Designing a nanobody against a bacterial DeoR-type helix-turn-helix protein

The target is a bacterial protein containing a DeoR-type helix-turn-helix domain, and the sequence used here may cover just one domain of it.

Target sequence: MRDSVGKQISVSERQIKLIEKLKEIGEISVPDARQVLPMVSDDTILRDFNDLVEKKIIKKKGHTKGARYILK

The binder is a nanobody of 123 residues, with three variable loops (CDR1, CDR2 and CDR3) carried on a framework.

Starting design: QVQLVESGGGLVQAGGSLRLSCTASGRTSSIFAVAWFRQAPGKERDRVSAIIGERNIVWYHDSVKGRFTISRDNAKNTVYLQMNSLKPEDTAVYYCAAQLNGPGGSGLTPDYWGQGTQVTVSS

In silico complex, binder last:
């Protein structure tokens, strides 16, 4: 039997940049995300974050537009 | 600390396949992510694919999506890049790179690099 291969979770190019920034600074917010995605709207950033939360890659702290996200 | 050794490069005809290997040694438990980069002469070094974290989060550059597959064998401390349907534009030196856990490095720059392996795709 070959070595086991775990389930893989695909992310977008924008999302890899968000994860890299998150690892660098420990917590990430929409303003932080704008530093690495300056041509991307806040709504798109929020969609990217929400998808990462749904995939259980990150988790959300807080309940407003000032929410912060950490690696799960 | 961490050493990375690439293998599997070579000359292949267009439409062919190669599998690259990146074997890590040293303090391998501290590795957060492994990525493959490539650099053709006169061009910038570009990230091709990455595998991140314990849950095998994967990413592919659009130019290789559907043709290249990254995978990992933790028992062998090895990350693979299966390259199918190769095109002449895939010709480059391919580098394996590792980013460590914690605050090491910039987070935007890998902490360790391999020496590179040449991939040449002829028509």
């Amino acid at each position: 039997m070959r070595d086991s291969v775990g389930k893989q979770i695909s992310v977008s190019e924008r999302q890899i940049k968000l994860i890299e920034k998150l690892k660098e600074i420990g917590e990430i917010s929409v303003p932080d995300a704008r530093q690495v995605l300056p041509m991307v709207s806040d709504d798109t950033i929020l969609r990217d974050f929400n998808d990462l939360v749904e995939k259980k890659i990150i988790k959300k702290k807080g309940h407003t537009k000032g929410a912060r996200y950490i690696l799960k | 600390q961490v050493q990375l050794v690439e293998s599997g490069g070579g000359l292949v005809q267009a439409g062919g396949s190669l599998r690259l290997s990146c074997t890590a040694s040293g303090r391998t438990s501290s590795i957060f992510a492994v990525a493959w980069f490539r650099q053709a002469p006169g061009k910038e070094r570009d990230r091709v694919s990455a595998i991140i974290g314990e849950r095998n989060i994967v990413w592919y550059h659009d130019s290789v999506k559907g043709r290249f597959t990254i995978s990992r064998d933790n028992a062998k401390n090895t990350v693979y890049l299966q390259m199918n349907s190769l095109k002449p534009e895939d010709t480059a030196v391919y580098y394996c790179a590792a980013q460590l856990n914690g605050p090491g490095g910039s987070g935007l720059t890998p902490d360790y690099w391999g020496q590179g392996t040449q991939v040449t795709v002829s028509s």

Residues are numbered sequentially along each chain, not by an antibody scheme. All structures and binding outcomes here come from computation rather than measurement.

The site on the target comprises a loop from Lys7 to Ser12, a helical stretch from Glu13 to Glu24, and the nearby Lys56, Ile57 and Leu71. At the start, the binder's Asn56 and Val58 in CDR2 pair backbone to backbone with the target loop, much as strands do in a sheet. Binder Phe32, Ile52 and Trp59 rest on the helical stretch, and framework Arg47 forms a salt bridge with target Glu20. Every change is made in the binder and judged against the current lead, initially the starting design.

In trial 1, Leu100Ile in CDR3 is likely neutral for binding the target, relative to the current lead. Leu100 has a backbone hydrogen bond to target Lys23, whereas the isoleucine has no lasting contact. Elsewhere, binder Val58 gains packing on target Ser10 and binder Leu108 on target Ile16, which may offset the loss. The change is not kept.

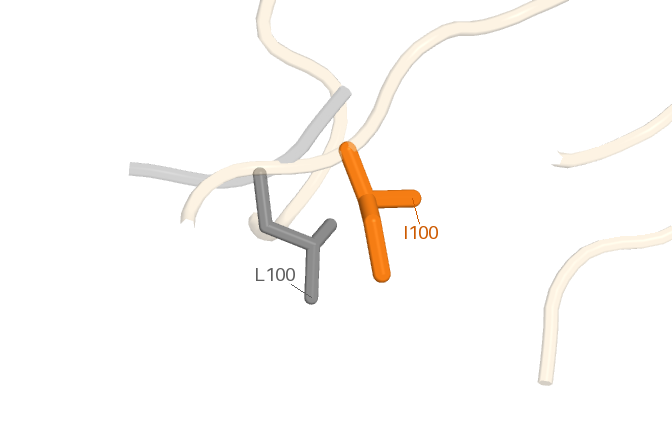
Leu100Ile, with the old side chain gray and the new one orange; target residues, blue in these close-ups, are too distant to appear here. The close-ups each come from a single predicted structure, whose polar contacts are dashed; the text goes by what most predictions agree on, which may be fewer bonds.

Trial 2 makes Asn101Asp in CDR3, and for binding to the target it is predicted to be neutral. Asn101 only grazes target Lys23. An aspartate could in principle pair with that lysine, but the model cannot place this variant reliably, so its contacts are uncertain. The lead stays.

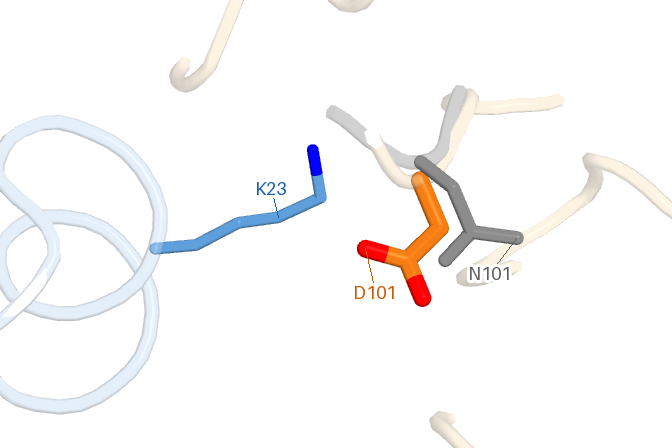
Asn101Asp beside target Lys23.

With Arg55Trp in CDR2, trial 3, predicted affinity is flat. The arginine hydrogen-bonds to the backbone of target Lys56. The tryptophan variant has no dependable bound arrangement, so we cannot say what replaces that bond, and Arg55 remains.

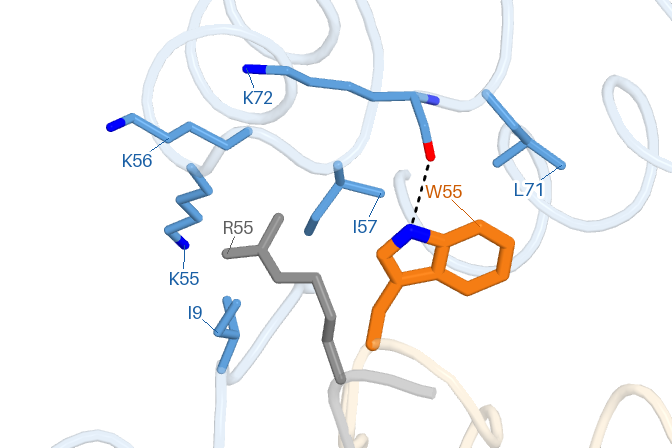
Arg55Trp with target residues including Lys56, Ile57 and Leu71.

In trial 4, Gly107Arg in CDR3 is likely to bind about as well as the current lead. The glycine lies at the fringe of target Glu20 and Glu24, where a positive charge looks chemically reasonable. The modelled complex is too uncertain to show a salt bridge, however, and the change is dropped.

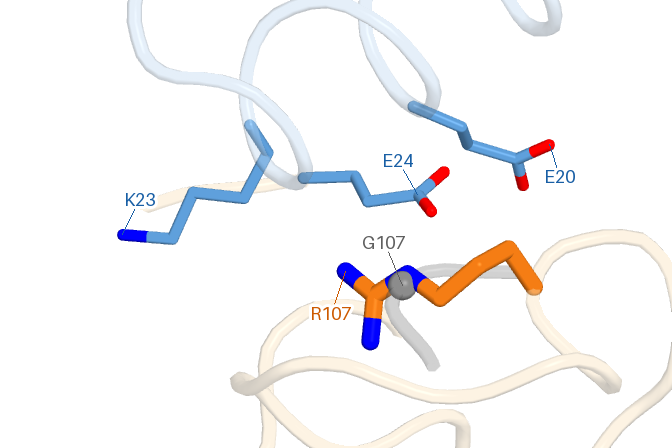
Gly107Arg near target Glu20, Lys23 and Glu24.

Trial 5 tests Leu100Tyr, which is computed to be neutral for binding. The backbone hydrogen bond to target Lys23 gives way to a glancing contact. Since neither isoleucine nor tyrosine moves the prediction, this CDR3 side chain probably contributes little. Leu100 stays.

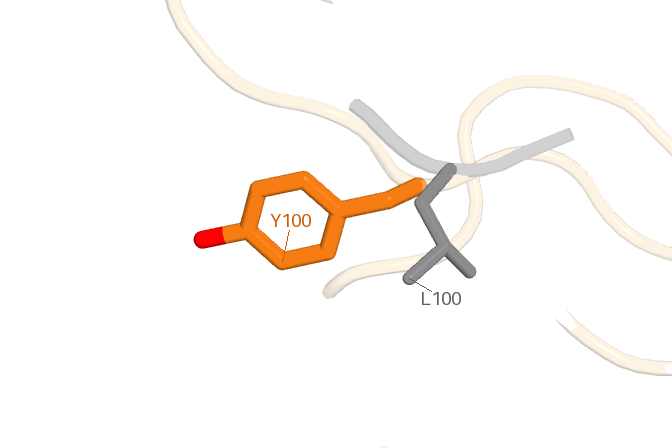
Leu100Tyr, with no target residue near enough to be drawn.

With Trp59Phe in CDR2, trial 6, predicted affinity goes up. Tryptophan lies against target Val11, Ser12, Glu13 and Ile16, where the loop meets the helix. Phenylalanine keeps the last three and gives up Val11. The smaller ring still offers a nonpolar face to Ile16, but the contacts do not explain the gain. This design becomes the current lead.

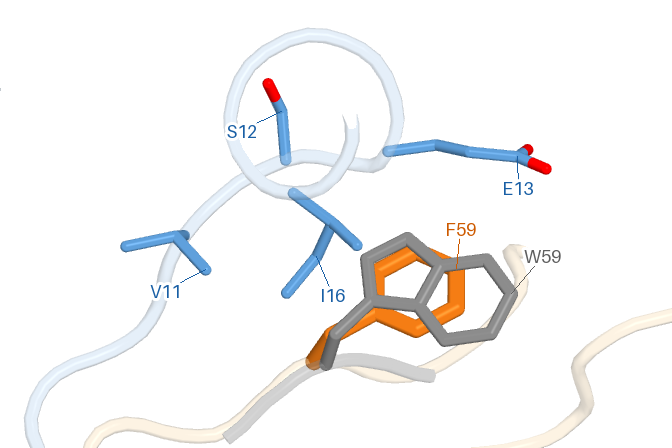
Trp59Phe against target Val11, Ser12, Glu13 and Ile16.

In trial 7, Gln99Arg in CDR3 is likely beneficial for binding, relative to the current lead. In that lead, the glutamine only brushes target Glu20 and Lys23. Arginine packs against Glu20 and forms a salt bridge with it, so a long, positive side chain seems well matched to this acidic spot. Binder Arg47 switches its salt bridge from Glu20 to target Glu13, and binder Phe32 gains contact with Glu20. The change is carried forward.

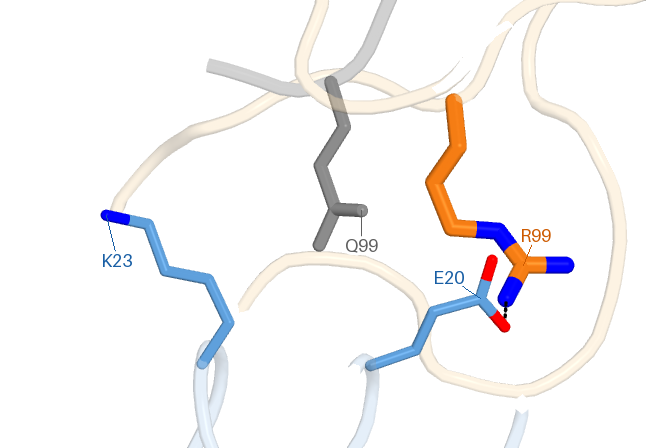
Gln99Arg with target Glu20 and Lys23.

Trial 8 repeats Asn101Asp on the new lead, and for binding it is predicted to be neutral. Asn101 now rests against target Lys23, and aspartate keeps that contact while adding a salt bridge. An exposed ion pair may repay little more than the cost of displacing water from its two charges. Asn101 is retained.

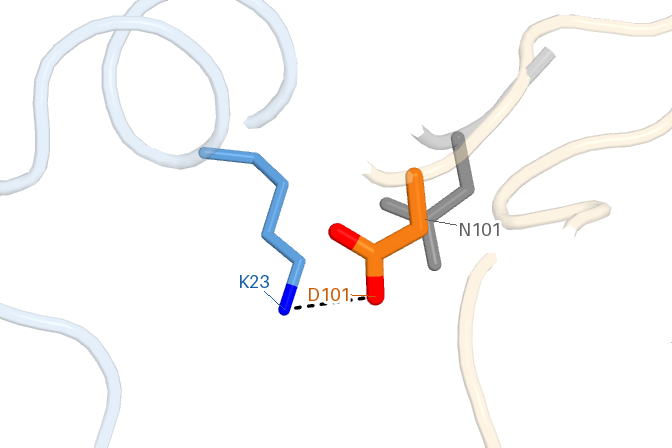
Asn101Asp and target Lys23.

With Phe32Val in CDR1, trial 9, predicted affinity falls sharply. The phenylalanine ring spans target Ile19, Glu20 and Lys23, while valine reaches only Lys23. The salt bridge from binder Arg99 to Glu20 also disappears. We can infer that the large ring covers nonpolar surface on the helix, including the carbon chains of charged residues, and may steady the neighboring contacts. Phe32 stays.

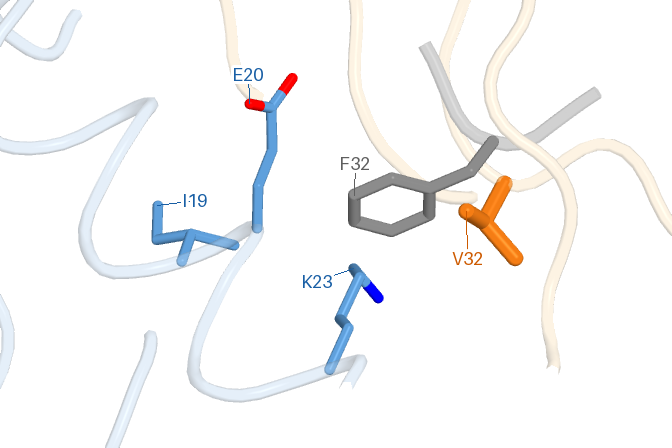
Phe32Val facing target Ile19, Glu20 and Lys23.

In trial 10, Ala33Met in CDR1 is likely to improve binding over the current lead. Alanine scarcely meets target Glu20, and methionine has no consistent target contact, so the effect may be indirect. Binder Arg47 returns from target Glu13 to Glu20. Binder Asp62 gains a backbone hydrogen bond to Glu13, although this brings two negative charges together. Packing is lost between binder Phe32 and Glu20, and between binder Ile52 and target Ile16. These mixed shifts give no clear explanation, but the design becomes the current lead.

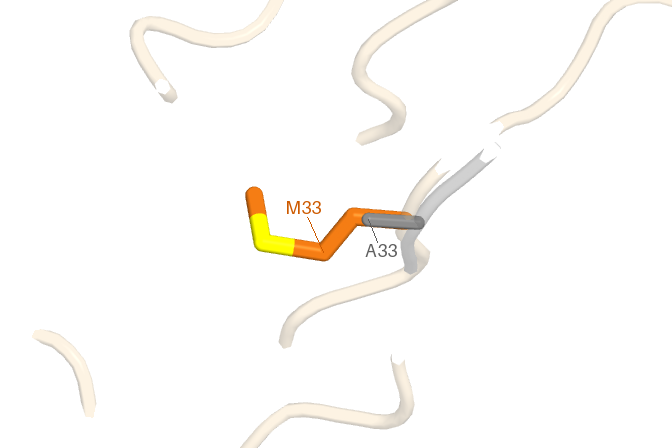
Ala33Met, with the old binder overlaid on the new pose and no target residue close enough to show.

Trial 11 combines Ser106Arg and Asp111Tyr in CDR3, and for binding the pair is predicted to be strongly beneficial. Position 106 makes no stable target contact before or after. Asp111 makes none either, but Tyr111 hydrogen-bonds to target Glu20. Binder Met33 now packs against target Ile16 and Glu20, binder Phe32 gains target Ile19, and binder Asp62 leaves target Glu13, relieving the like-charge contact. Together the changes make CDR3 more positive, which plausibly suits the helix's glutamates. Neither is tested alone, so the credit cannot be divided. Both are carried forward.

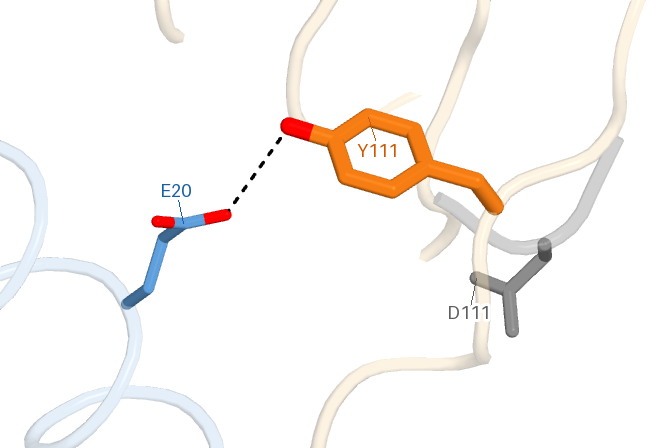
Asp111Tyr with target Glu20, the old binder overlaid on the new pose.

With Arg55Tyr, trial 12, predicted affinity is about level. This CDR2 position trades its hydrogen bond to the backbone of target Lys56 for ring packing on target Leu71. Binder Arg47, Ile52 and Tyr60 lose contacts with target Ile16, Ile19 and Gln8, respectively. As with tryptophan earlier, an aromatic residue here offers no net advantage, and Arg55 stays.

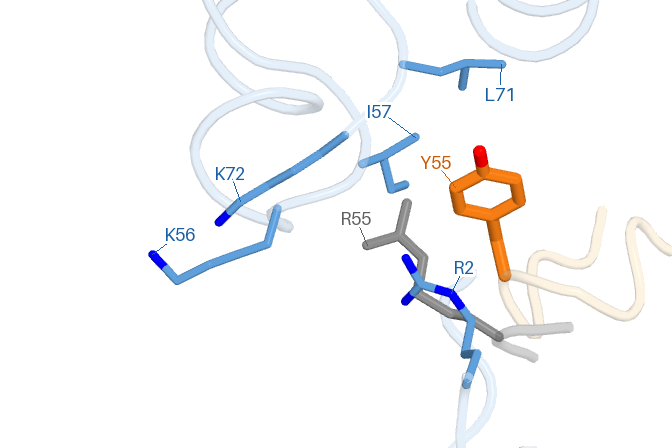
Arg55Tyr among target residues including Lys56, Ile57 and Leu71.

In trial 13, the reversal Phe59Trp is likely neutral for binding, relative to the current lead. Tryptophan regains target Val11 alongside Ser12, Glu13 and Ile16, and binder Asn56 adds a hydrogen bond to the backbone of target Ser4. In exchange, binder Met33 loses Ile16, and the Ile52 and Tyr60 contacts lapse as in trial 12. The earlier advantage of phenylalanine thus seems to depend on the surrounding design. Phe59 is kept.

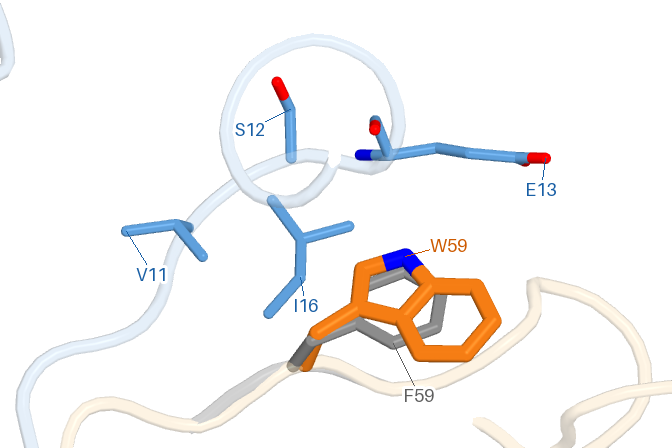
Phe59Trp against target Val11, Ser12, Glu13 and Ile16.

Trial 14 tests Phe59Asn, which is computed to be neutral for binding. Asparagine gives up packing on target Ser12 and Glu13, but still touches Ile16 and hydrogen-bonds to the backbone of Val11. Binder Met33 again loses Ile16, and binder Tyr60 its bond to target Gln8. Position 59 apparently does not require a ring, perhaps because a polar bond can stand in for some packing. The lead is unchanged.

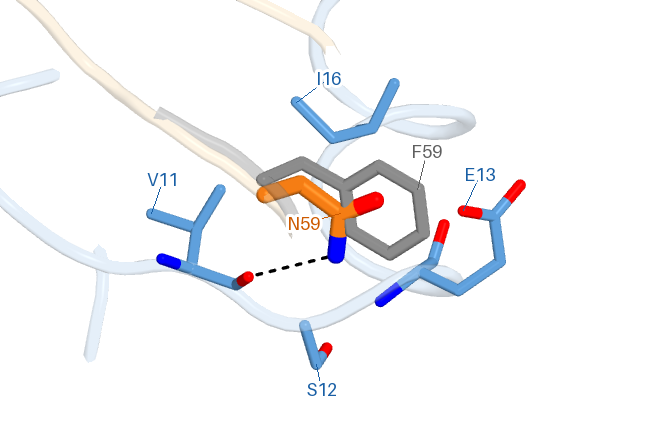
Phe59Asn with target Val11, Ser12, Glu13 and Ile16.

With Phe59Arg in CDR2 and Leu108Ser in CDR3 together, trial 15, predicted affinity drops steeply. Arg59 loses target Ser12, keeps Glu13 and Ile16, and forms a salt bridge with Glu13. Leu108 lies across target Glu20, Lys23 and Glu24, whereas the small, polar serine holds none of them. The binder shifts on the target, with its Phe32 losing target Ile19 and its Met33 and Arg47 losing Ile16. Removing the leucine's cover is a plausible cause, but the arginine could also be responsible. Neither change is kept.

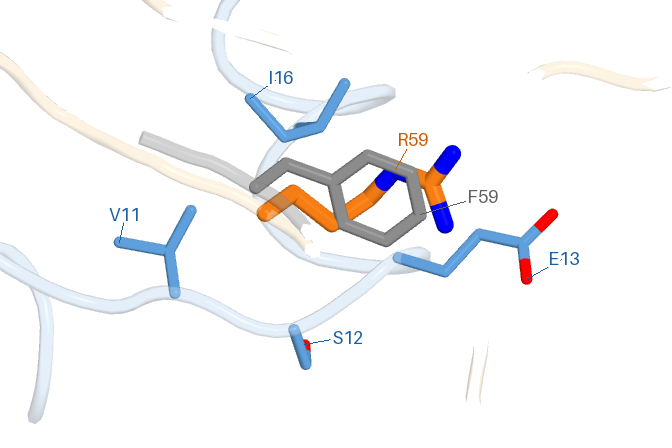
Phe59Arg with target Val11, Ser12, Glu13 and Ile16.

In trial 16, Arg99Gly is likely very detrimental to binding, relative to the current lead. By now this CDR3 arginine forms salt bridges with both target Glu20 and Glu24, and glycine has no side chain to replace them. Other CDR3 residues find partners on the target: Arg106 pairs with Glu24, Leu108 meets Ile19, and Thr109 hydrogen-bonds to Glu20. These evidently do not compensate, and binder Phe32 loses target Ile19 and Leu71 while Met33 loses Ile16. Taken with trial 7, this suggests that Arg99 is an anchor, and it stays.

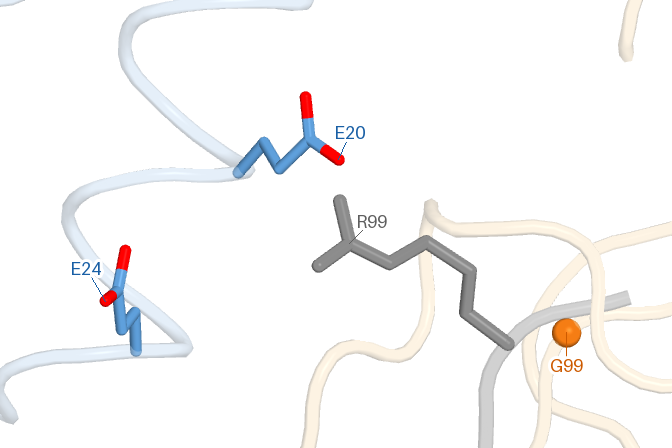
Arg99Gly facing target Glu20 and Glu24.

Trial 17 pairs Val58Tyr in CDR2 with Asn101Trp in CDR3, and for binding the combination is predicted to be detrimental. Tyr58 preserves valine's packing on target Gln8 and its backbone bonds to Ile9 and Val11. Trp101 replaces a hydrogen bond to target Lys23 with packing. The binder gains contacts from Arg47 to Glu13, Phe59 to Val11 and Gly107 to Lys23, but loses those from Phe32 to Leu71, Met33 to Ile16 and Asn56 to Gln8. The added bulk may unsettle the fit, though neither change can be singled out. Both are discarded.

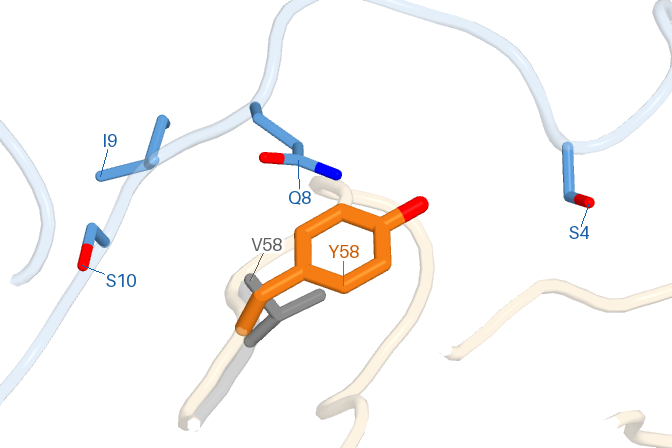
Val58Tyr beside target Ser4, Gln8, Ile9 and Ser10.

The best design overall is the one from trial 11, carrying Ala33Met, Trp59Phe, Gln99Arg, Ser106Arg and Asp111Tyr. It is predicted to bind far better than the starting design, and its interface is modelled with confidence.

Final design: QVQLVESGGGLVQAGGSLRLSCTASGRTSSIFMVAWFRQAPGKERDRVSAIIGERNIVFYHDSVKGRFTISRDNAKNTVYLQMNSLKPEDTAVYYCAARLNGPGGRGLTPYYWGQGTQVTVSS

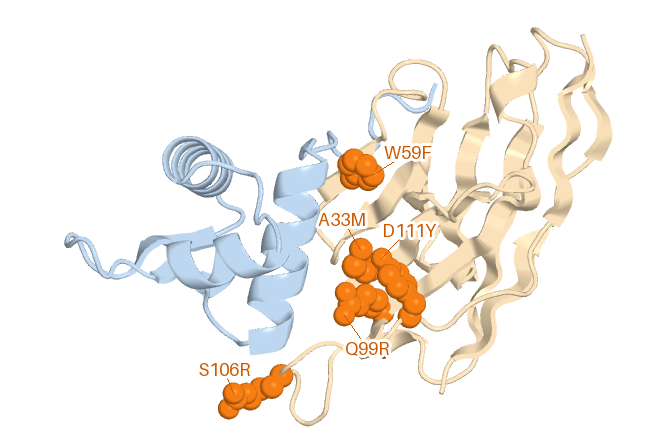
The whole final complex, with the target pale blue, the binder pale orange and the side chains that differ from the start as orange spheres.

The predictions favor a binder that pairs its CDR2 backbone with target Ile9 and Val11, through Asn56 and Val58, and covers the neighboring helix with nonpolar side chains. They favor a large ring at binder position 32, over target Ile19, Lys23 and Leu71, supported by Met33 and Ile52 around target Ile16 and by Leu108 farther along the helix. The target's acidic patch calls for positive charge and hydrogen-bond donors: above all Arg99, bridging Glu20 and Glu24, with binder Arg47 and Tyr111 also engaging Glu20. Tyr111 is supported only in combination with Arg106.

Binder positions 55 and 100 appear tolerant, and in the final design position 59 accepts phenylalanine, tryptophan or asparagine. The predictions argue against shrinking Phe32 or removing Arg99, against combining Phe59Arg with Leu108Ser, and against adding bulky rings at 58 and 101 together. Nor do they reward every new salt bridge, so a charge is best added where the packing on the helix is preserved.